User: The target is a PTS EIIA type-1 domain-containing protein from Lactobacillaceae, possibly just one domain of it.

Target: MKLVVGPFHRSTTPSMLTAMQRVDICLDLIGQTGPAGLTASTATLGLNLTYLLGNNVIVTNDAQTITIIIDEQSRPLTLTGCLIQDTLHNALYPQQPHYLLAINRQLITSGDELIALIDTQLA

Starting 88-residue minibinder: MKEELRELLKELKEALEEIEDDDSLSDKEKEREQNFSIMLFLGSEAFVNFMKNISDEQKKEVIKSLMEVVKEFRGGKFFYELFDEMLN

Backbone model:
Amino acid sequence: MKLVVGPFHRSTTPSMLTAMQRVDICLDLIGQTGPAGLTASTATLGLNLTYLLGNNVIVTNDAQTITIIIDEQSRPLTLTGCLIQDTLHNALYPQQPHYLLAINRQLITSGDELIALIDTQLA
Amino acid sequence: MKEELRELLKELKEALEEIEDDDSLSDKEKEREQNFSIMLFLGSEAFVNFMKNISDEQKKEVIKSLMEVVKEFRGGKFFYELFDEMLN
Repeated sequence: MKLVVGPFHRSTTPSMLTAMQRVDICLDLIGQTGPAGLTASTATLGLNLTYLLGNNVIVTNDAQTITIIIDEQSRPLTLTGCLIQDTLHNALYPQQPHYLLAINRQLITSGDELIALIDTQLA
Repeated sequence: MKEELRELLKELKEALEEIEDDDSLSDKEKEREQNFSIMLFLGSEAFVNFMKNISDEQKKEVIKSLMEVVKEFRGGKFFYELFDEMLN
């Protein structure tokens, strides 16, 4: 396991709502400024996905391509997507830049959508 | 500014219409592809460079013009609502 979700460990009650809230927080962090902020956001997303899914999950970003690798002994999965700047939002609110995320051409608008997409691919 | 914007929006509208007219796609696939196509437009070099060269007053006019284009398509609903929130 490349990363362990130690400092993000929460009470188990209510764990499902907390998990979904934490994924949404991670997607909000993807809107951080600059390449260093984006890299930190993808690493945090990988840690939270590893915690939520119980799998070893690595998220990498190269230019506008985002890759999610889920390393399961019997079912390795690689998902590829697109991560771009939200140009209109950023033009109006340059102090709070946002990003748009799509995985397999599906725009991801919430943590629930991301988890559902991953669950579909693992099934 | 207005002529360049019109050309960019024409290209976007044509891309969305091509998806709408593709009978090999289900309604859900058309929605997904149109939604993704708008996302790619927003990150395109042409649109990014265009947005860098306009005034703050003009930025809101661009958003309103984009809203008028995307509202006509099933795959534009998410962005229509997002743009409306940006203005309000």

Where is the site?

Reply: It spans the target's strand residues I84, Q85, L100 and A102, helical T87 to L92, and loop residues including D86, R105 and L107. All structures and outcomes here are computed, not measured.

User: Binder E33 forms a salt bridge with target R105, and binder K59 contacts target A91, hydrogen-bonding to its backbone. Would E33Q+K59W make the binder better?

Reply: Probably not; it looks far worse. No reliable pose emerges. Losing either charged side chain could be responsible.

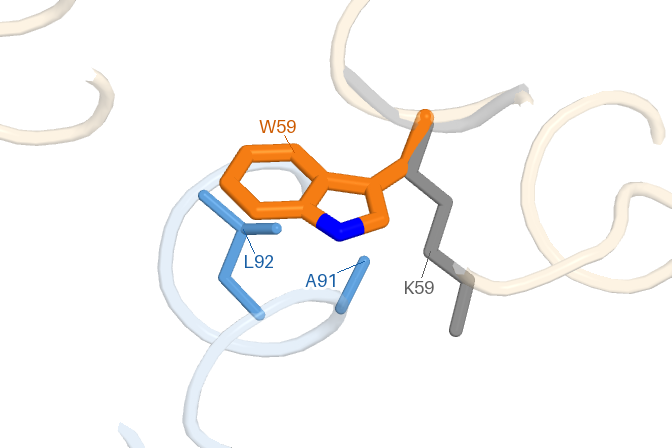
K59W, overlaid on the parent pose, near target A91 and L92, with the old side chain gray, the new orange and target residues blue. In every panel, a dashed line is a polar contact in that particular model; the description keeps to bonds found in a majority of the models.

User: Binder F36 rests against target C82, A102 and R105. What's the verdict on F36V?

Reply: Unfavourable, with much weaker predicted binding. The pose becomes uncertain; valine is probably too short to cover the ring's patch.

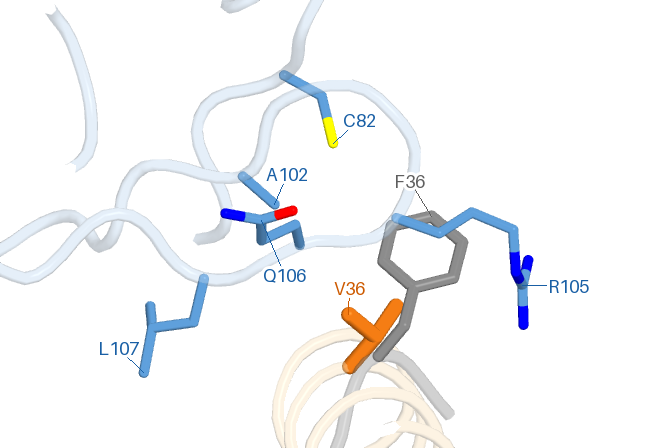
F36V near target C82, A102 and R105.

User: Binder F47 lies against target T87 and L88, and binder K59 holds target A91. For F47T+K59W, which way does binding move?

Reply: Downward: predicted binding deteriorates, without a dependable pose. Both K59W variants lose, but neither isolates it.

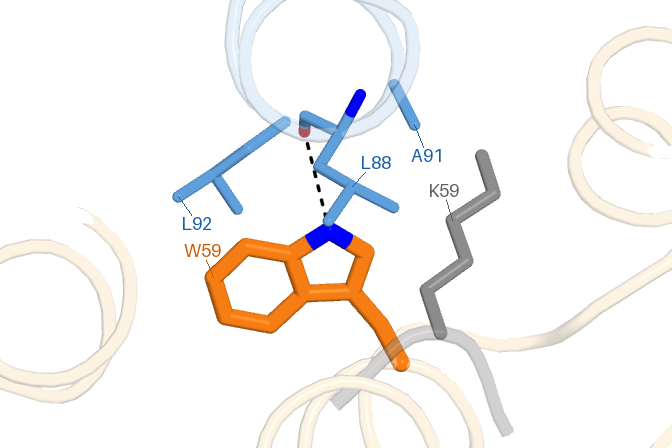
K59W near target L88, A91 and L92.

User: Binder F47 and I63 both meet target L88, and I63 also reaches target L92. Evaluate F47Y+I63V: better, worse or equivalent?

Reply: A worse binder, as modelled, with uncertain placement. An added hydroxyl or a lost methyl might disturb this nonpolar cluster.

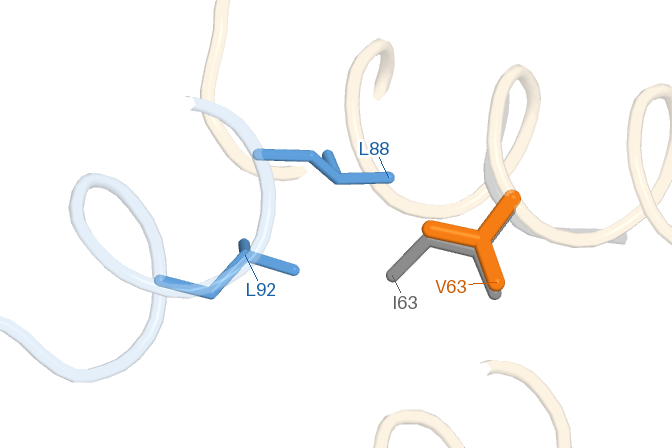
I63V near target L88 and L92.

User: Binder E33 pairs with target R105; binder L42 touches target L88 and makes a backbone hydrogen bond to T87. Tell me plainly whether E33D+L42F helps or harms.

Reply: It harms predicted binding, leaving the pose unresolved. Aspartate may fall short, or phenylalanine may crowd the interface.

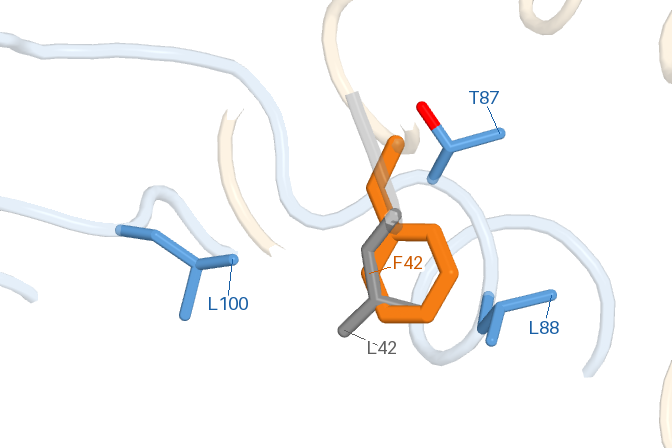
L42F near target T87, L88 and L100.

User: Binder L42 and F83 both contact target L88. Does L42I+F83K hold on as well as before?

Reply: Yes, and even better, the prediction says. Binder I42 keeps leucine's contacts, while K83 only grazes target D86, L88 and H89. Some packing elsewhere disappears, so the contacts don't explain the gain. This becomes the parent sequence.

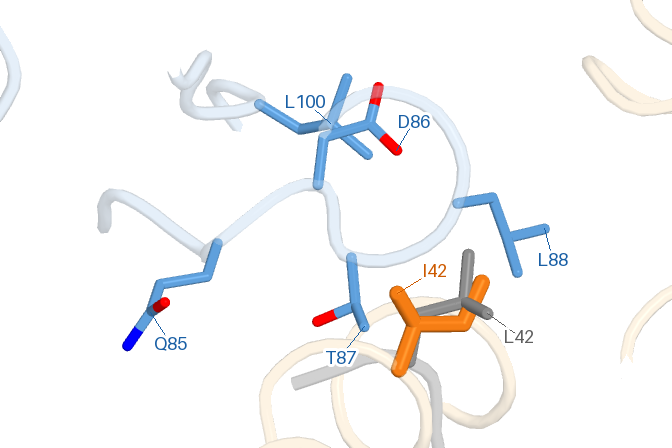
L42I near target T87, L88 and L100.

User: Given binder K83's faint contact with those residues, would K83L make the binder better?

Reply: Probably not; it looks worse. The leucine packs against target L88, as binder M86 now does, so added contact evidently guarantees nothing. The cause is unclear.

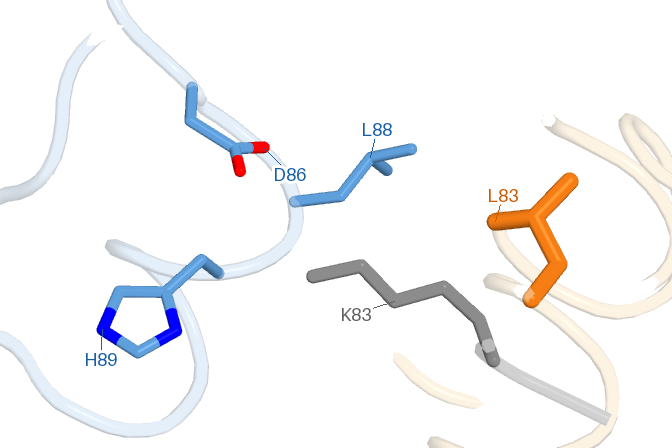
K83L near target D86, L88 and H89.

User: Binder E33 pairs with target R105, and binder K83 skirts target D86. What's the verdict on E33K+K83E?

Reply: Unfavourable, with weaker predicted binding. Neither new residue keeps a stable contact. Each reversal puts like charges near each other, a plausible cause.

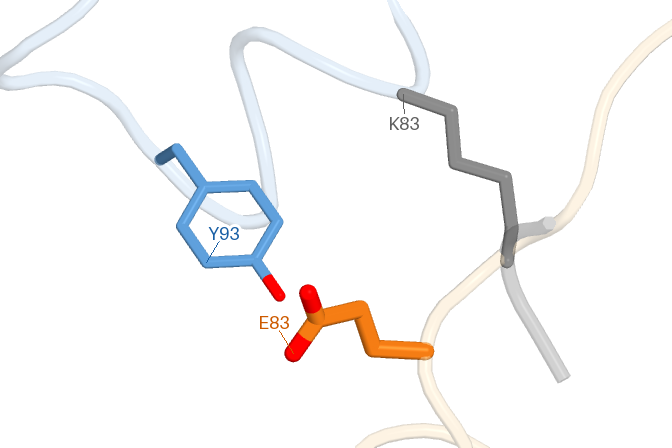
K83E near target Y93, with the old binder overlaid on the new pose.

User: Binder R32 leans on target Q106; binder G43 brushes target I84, Q85 and T87. Which way does R32A+G43A move binding?

Reply: Sharply downward in the prediction, with no trustworthy pose. Lost arginine packing or an awkward new methyl could contribute.

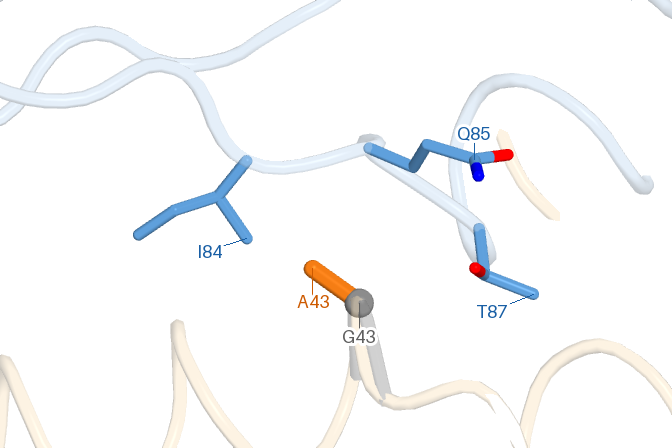
G43A, overlaid on the parent pose, near target I84, Q85 and T87.

User: Starting from that same lightly touching glycine, evaluate G43D.

Reply: A far better binder, as modelled. Binder D43 packs against target I84 and hydrogen-bonds to Q85's backbone and side chain. Binder K59 also regains its bond to target A91. Aspartate probably satisfies polar groups that glycine leaves unpartnered. The parent sequence now includes D43.

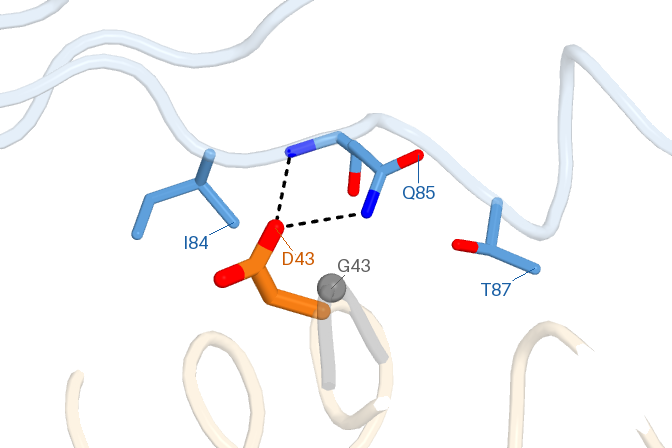
G43D near target I84, Q85 and T87.

User: Binder K59 touches target A91 and bonds to its backbone. Does K59D help or harm?

Reply: It greatly harms predicted binding, and the pose is uncertain. Lysine likely donates a hydrogen bond to the backbone carbonyl, which short, negative aspartate cannot do.

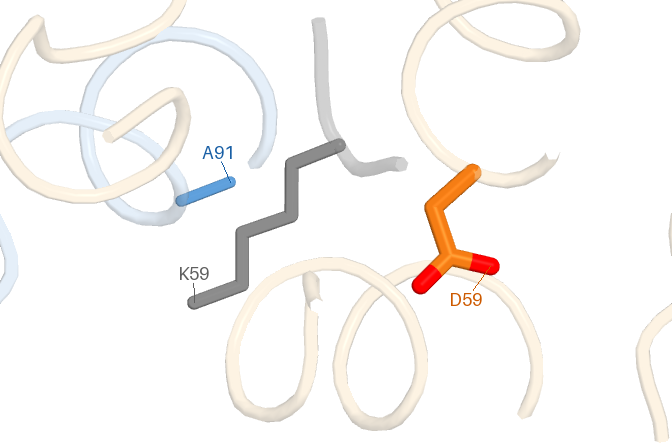
K59D, overlaid on the parent pose, near target A91.

User: Binder I42 makes a backbone hydrogen bond to target T87, and binder I63 grazes target L88. Does I42P+I63H hold on as well?

Reply: No, it is predicted to hold far less well, with no convincing pose. Proline may distort binder helix 2, and histidine brings polarity to nonpolar surroundings.

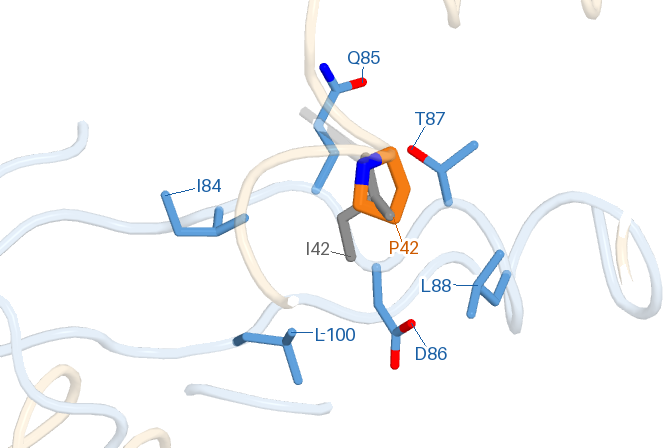
I42P, overlaid on the parent pose, near target I84, T87 and L88.

User: Binder K59 bonds to target A91, while binder F78 has no persistent target contact. Would K59F+F78D make the binder better?

Reply: Probably not; it looks far worse, and placement is unreliable. Phenylalanine cannot supply lysine's hydrogen bond, though F78D may also matter.

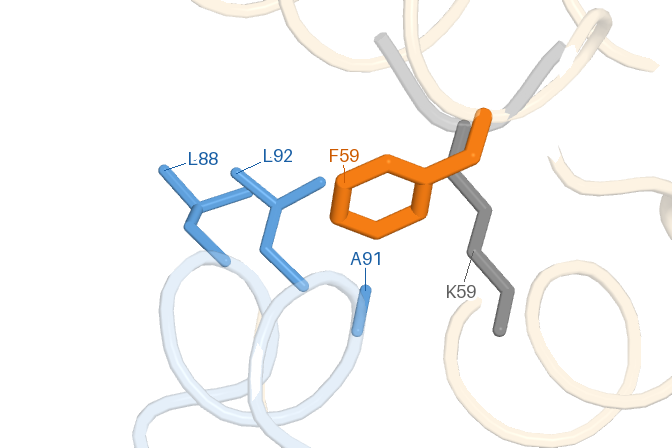
K59F, overlaid on the parent pose, near target L88, A91 and L92.

User: Binder I63 only skims target L88. What's the verdict on I63V alone?

Reply: Neutral. Predicted binding is about unchanged, and the parent sequence stays. Valine skims the same residue. This points toward F47Y in the earlier pairing, although that parent differed.

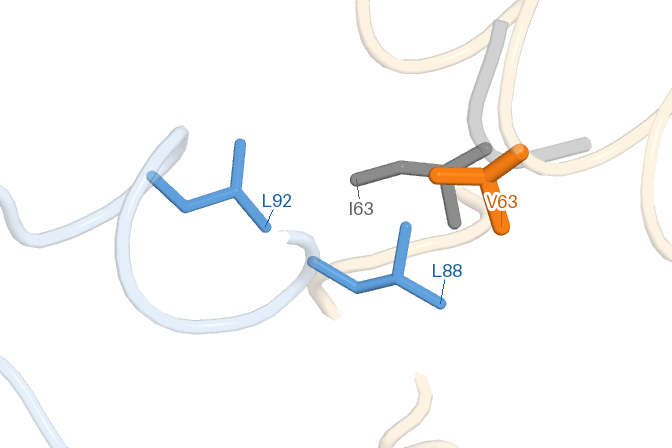
I63V near target L88 and L92.

User: Binder R32 now just grazes target N104 and R105, and binder F78 lacks a lasting contact. Which way does R32T+F78V move binding?

Reply: No real directional change is predicted, so neither is kept. Binder T32 brushes target R105, and V78 stays unengaged. Both positions seem peripheral here.

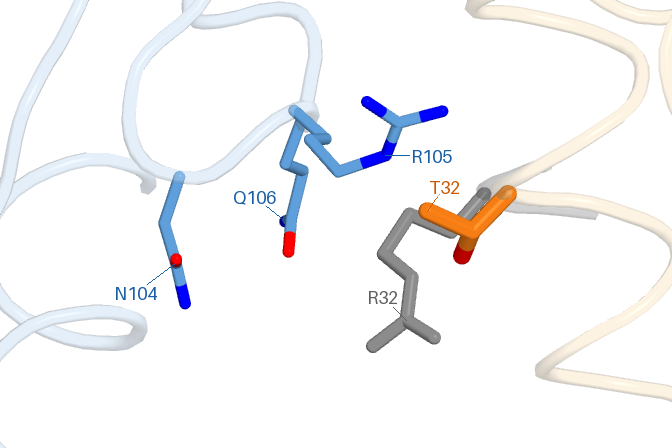
R32T near target N104, R105 and Q106.

User: Binder L82 brushes target L88, and binder K83 now has no stable partner. Evaluate L82K+K83F.

Reply: A better binder, by prediction. Binder K82 forms a salt bridge with target D86, while the restored F83 and M51 pack against target L88. Charge pairing beside nonpolar packing plausibly helps, though the credit can't be divided. Both enter the parent sequence.

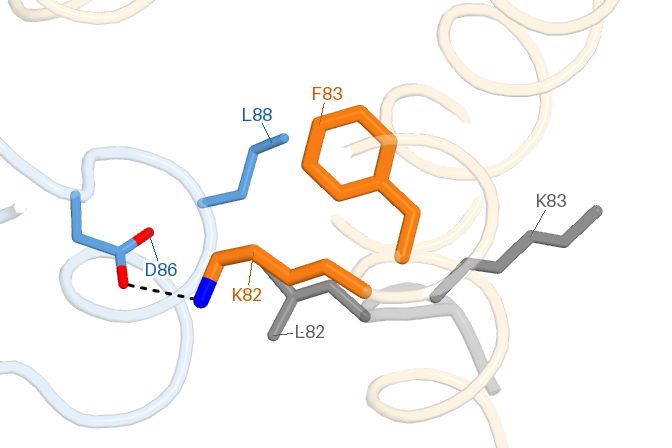
L82K+K83F near target D86 and L88.

User: Binder V48 touches target T87, and binder K82 pairs with target D86. Does V48K+K82L help or harm?

Reply: It harms predicted binding severely, leaving no credible pose. Leucine cannot form the salt bridge, and lysine may fit valine's spot poorly.

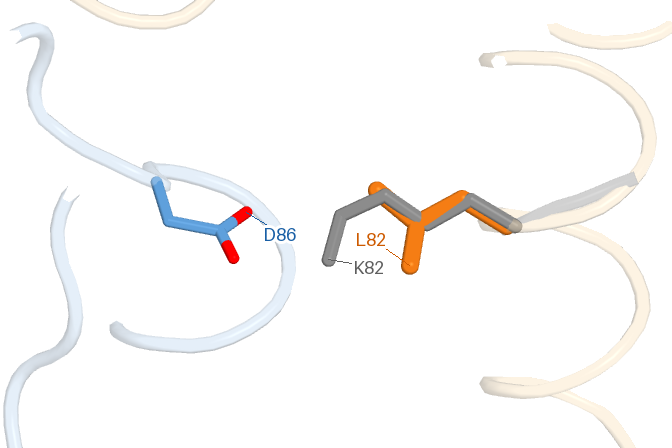
K82L, overlaid on the parent pose, near target D86.

User: Binder D43 hydrogen-bonds to target Q85, and binder F83 covers target L88. Does D43A+F83L hold on as well?

Reply: No, far less well in the model. Alanine loses the bonds to Q85, while leucine still meets L88. Given G43D's solo gain, losing aspartate is the likelier cause, but F83L may contribute.

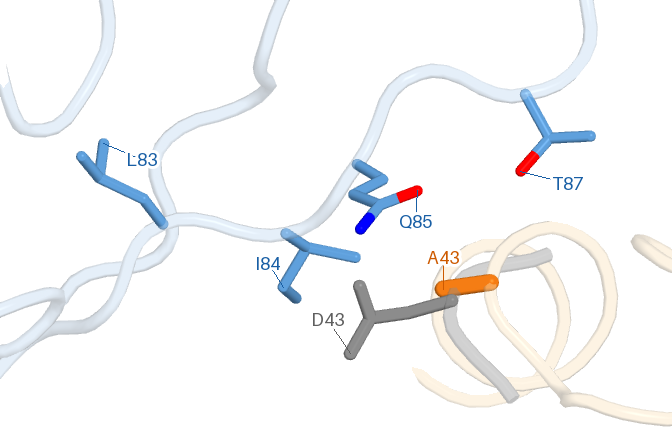
D43A near target I84, Q85 and T87.

User: Binder F47 contacts target T87 and L88, and binder F79 contacts target L100. Would F47M+F79W make the binder better?

Reply: Probably not; it looks far worse. Binder W79 reaches target L100 and L107, but M47 disengages, and D43 loses bonds to target Q85 while gaining one to T87. Either substitution might shift the binder's seating.

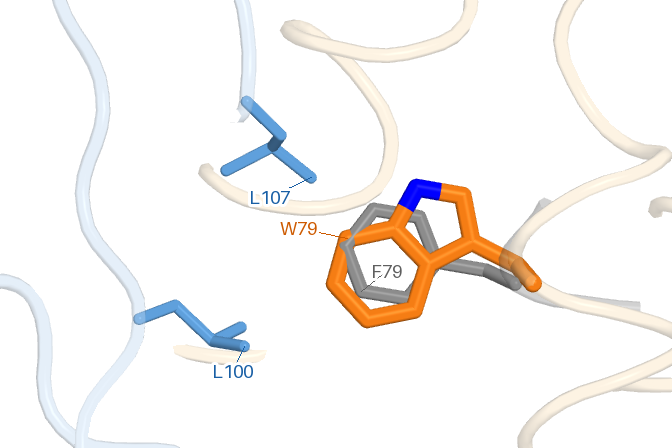
F79W near target L100 and L107.

User: Which design comes out best?

Reply: The one carrying L42I+G43D+L82K, with F83 restored. It has a confidently modelled interface and far better predicted binding than the start.

Final sequence: MKEELRELLKELKEALEEIEDDDSLSDKEKEREQNFSIMLFIDSEAFVNFMKNISDEQKKEVIKSLMEVVKEFRGGKFFYEKFDEMLN

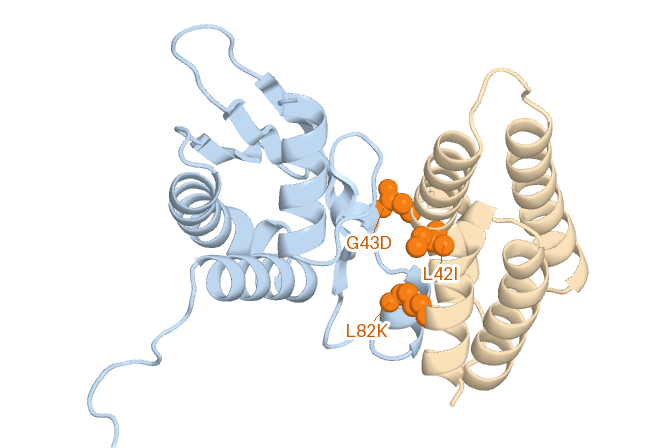
The final complex, with the target pale blue, the binder pale orange and side chains differing from the start as orange spheres.

User: What does this target want from a binder?

Reply: The predictions favour nonpolar packing edged by specific polar contacts. The clearest single-substitution evidence supports binder D43 bonding to target Q85, K59 reaching target A91's backbone, and a large ring at binder 36 against target A102 and R105.

Paired substitutions suggest keeping binder E33 opposite target R105, K82 opposite target D86, and F47 and F83 around target L88, which binder M51, L66 and M86 also surround. Isoleucine suits binder 42, while positions 32, 63 and 78 tolerate some smaller side chains.

The predictions disfavour reversing those charges, shrinking F36 or replacing D43 with alanine and, less certainly, proline at 42 or aromatics at 59.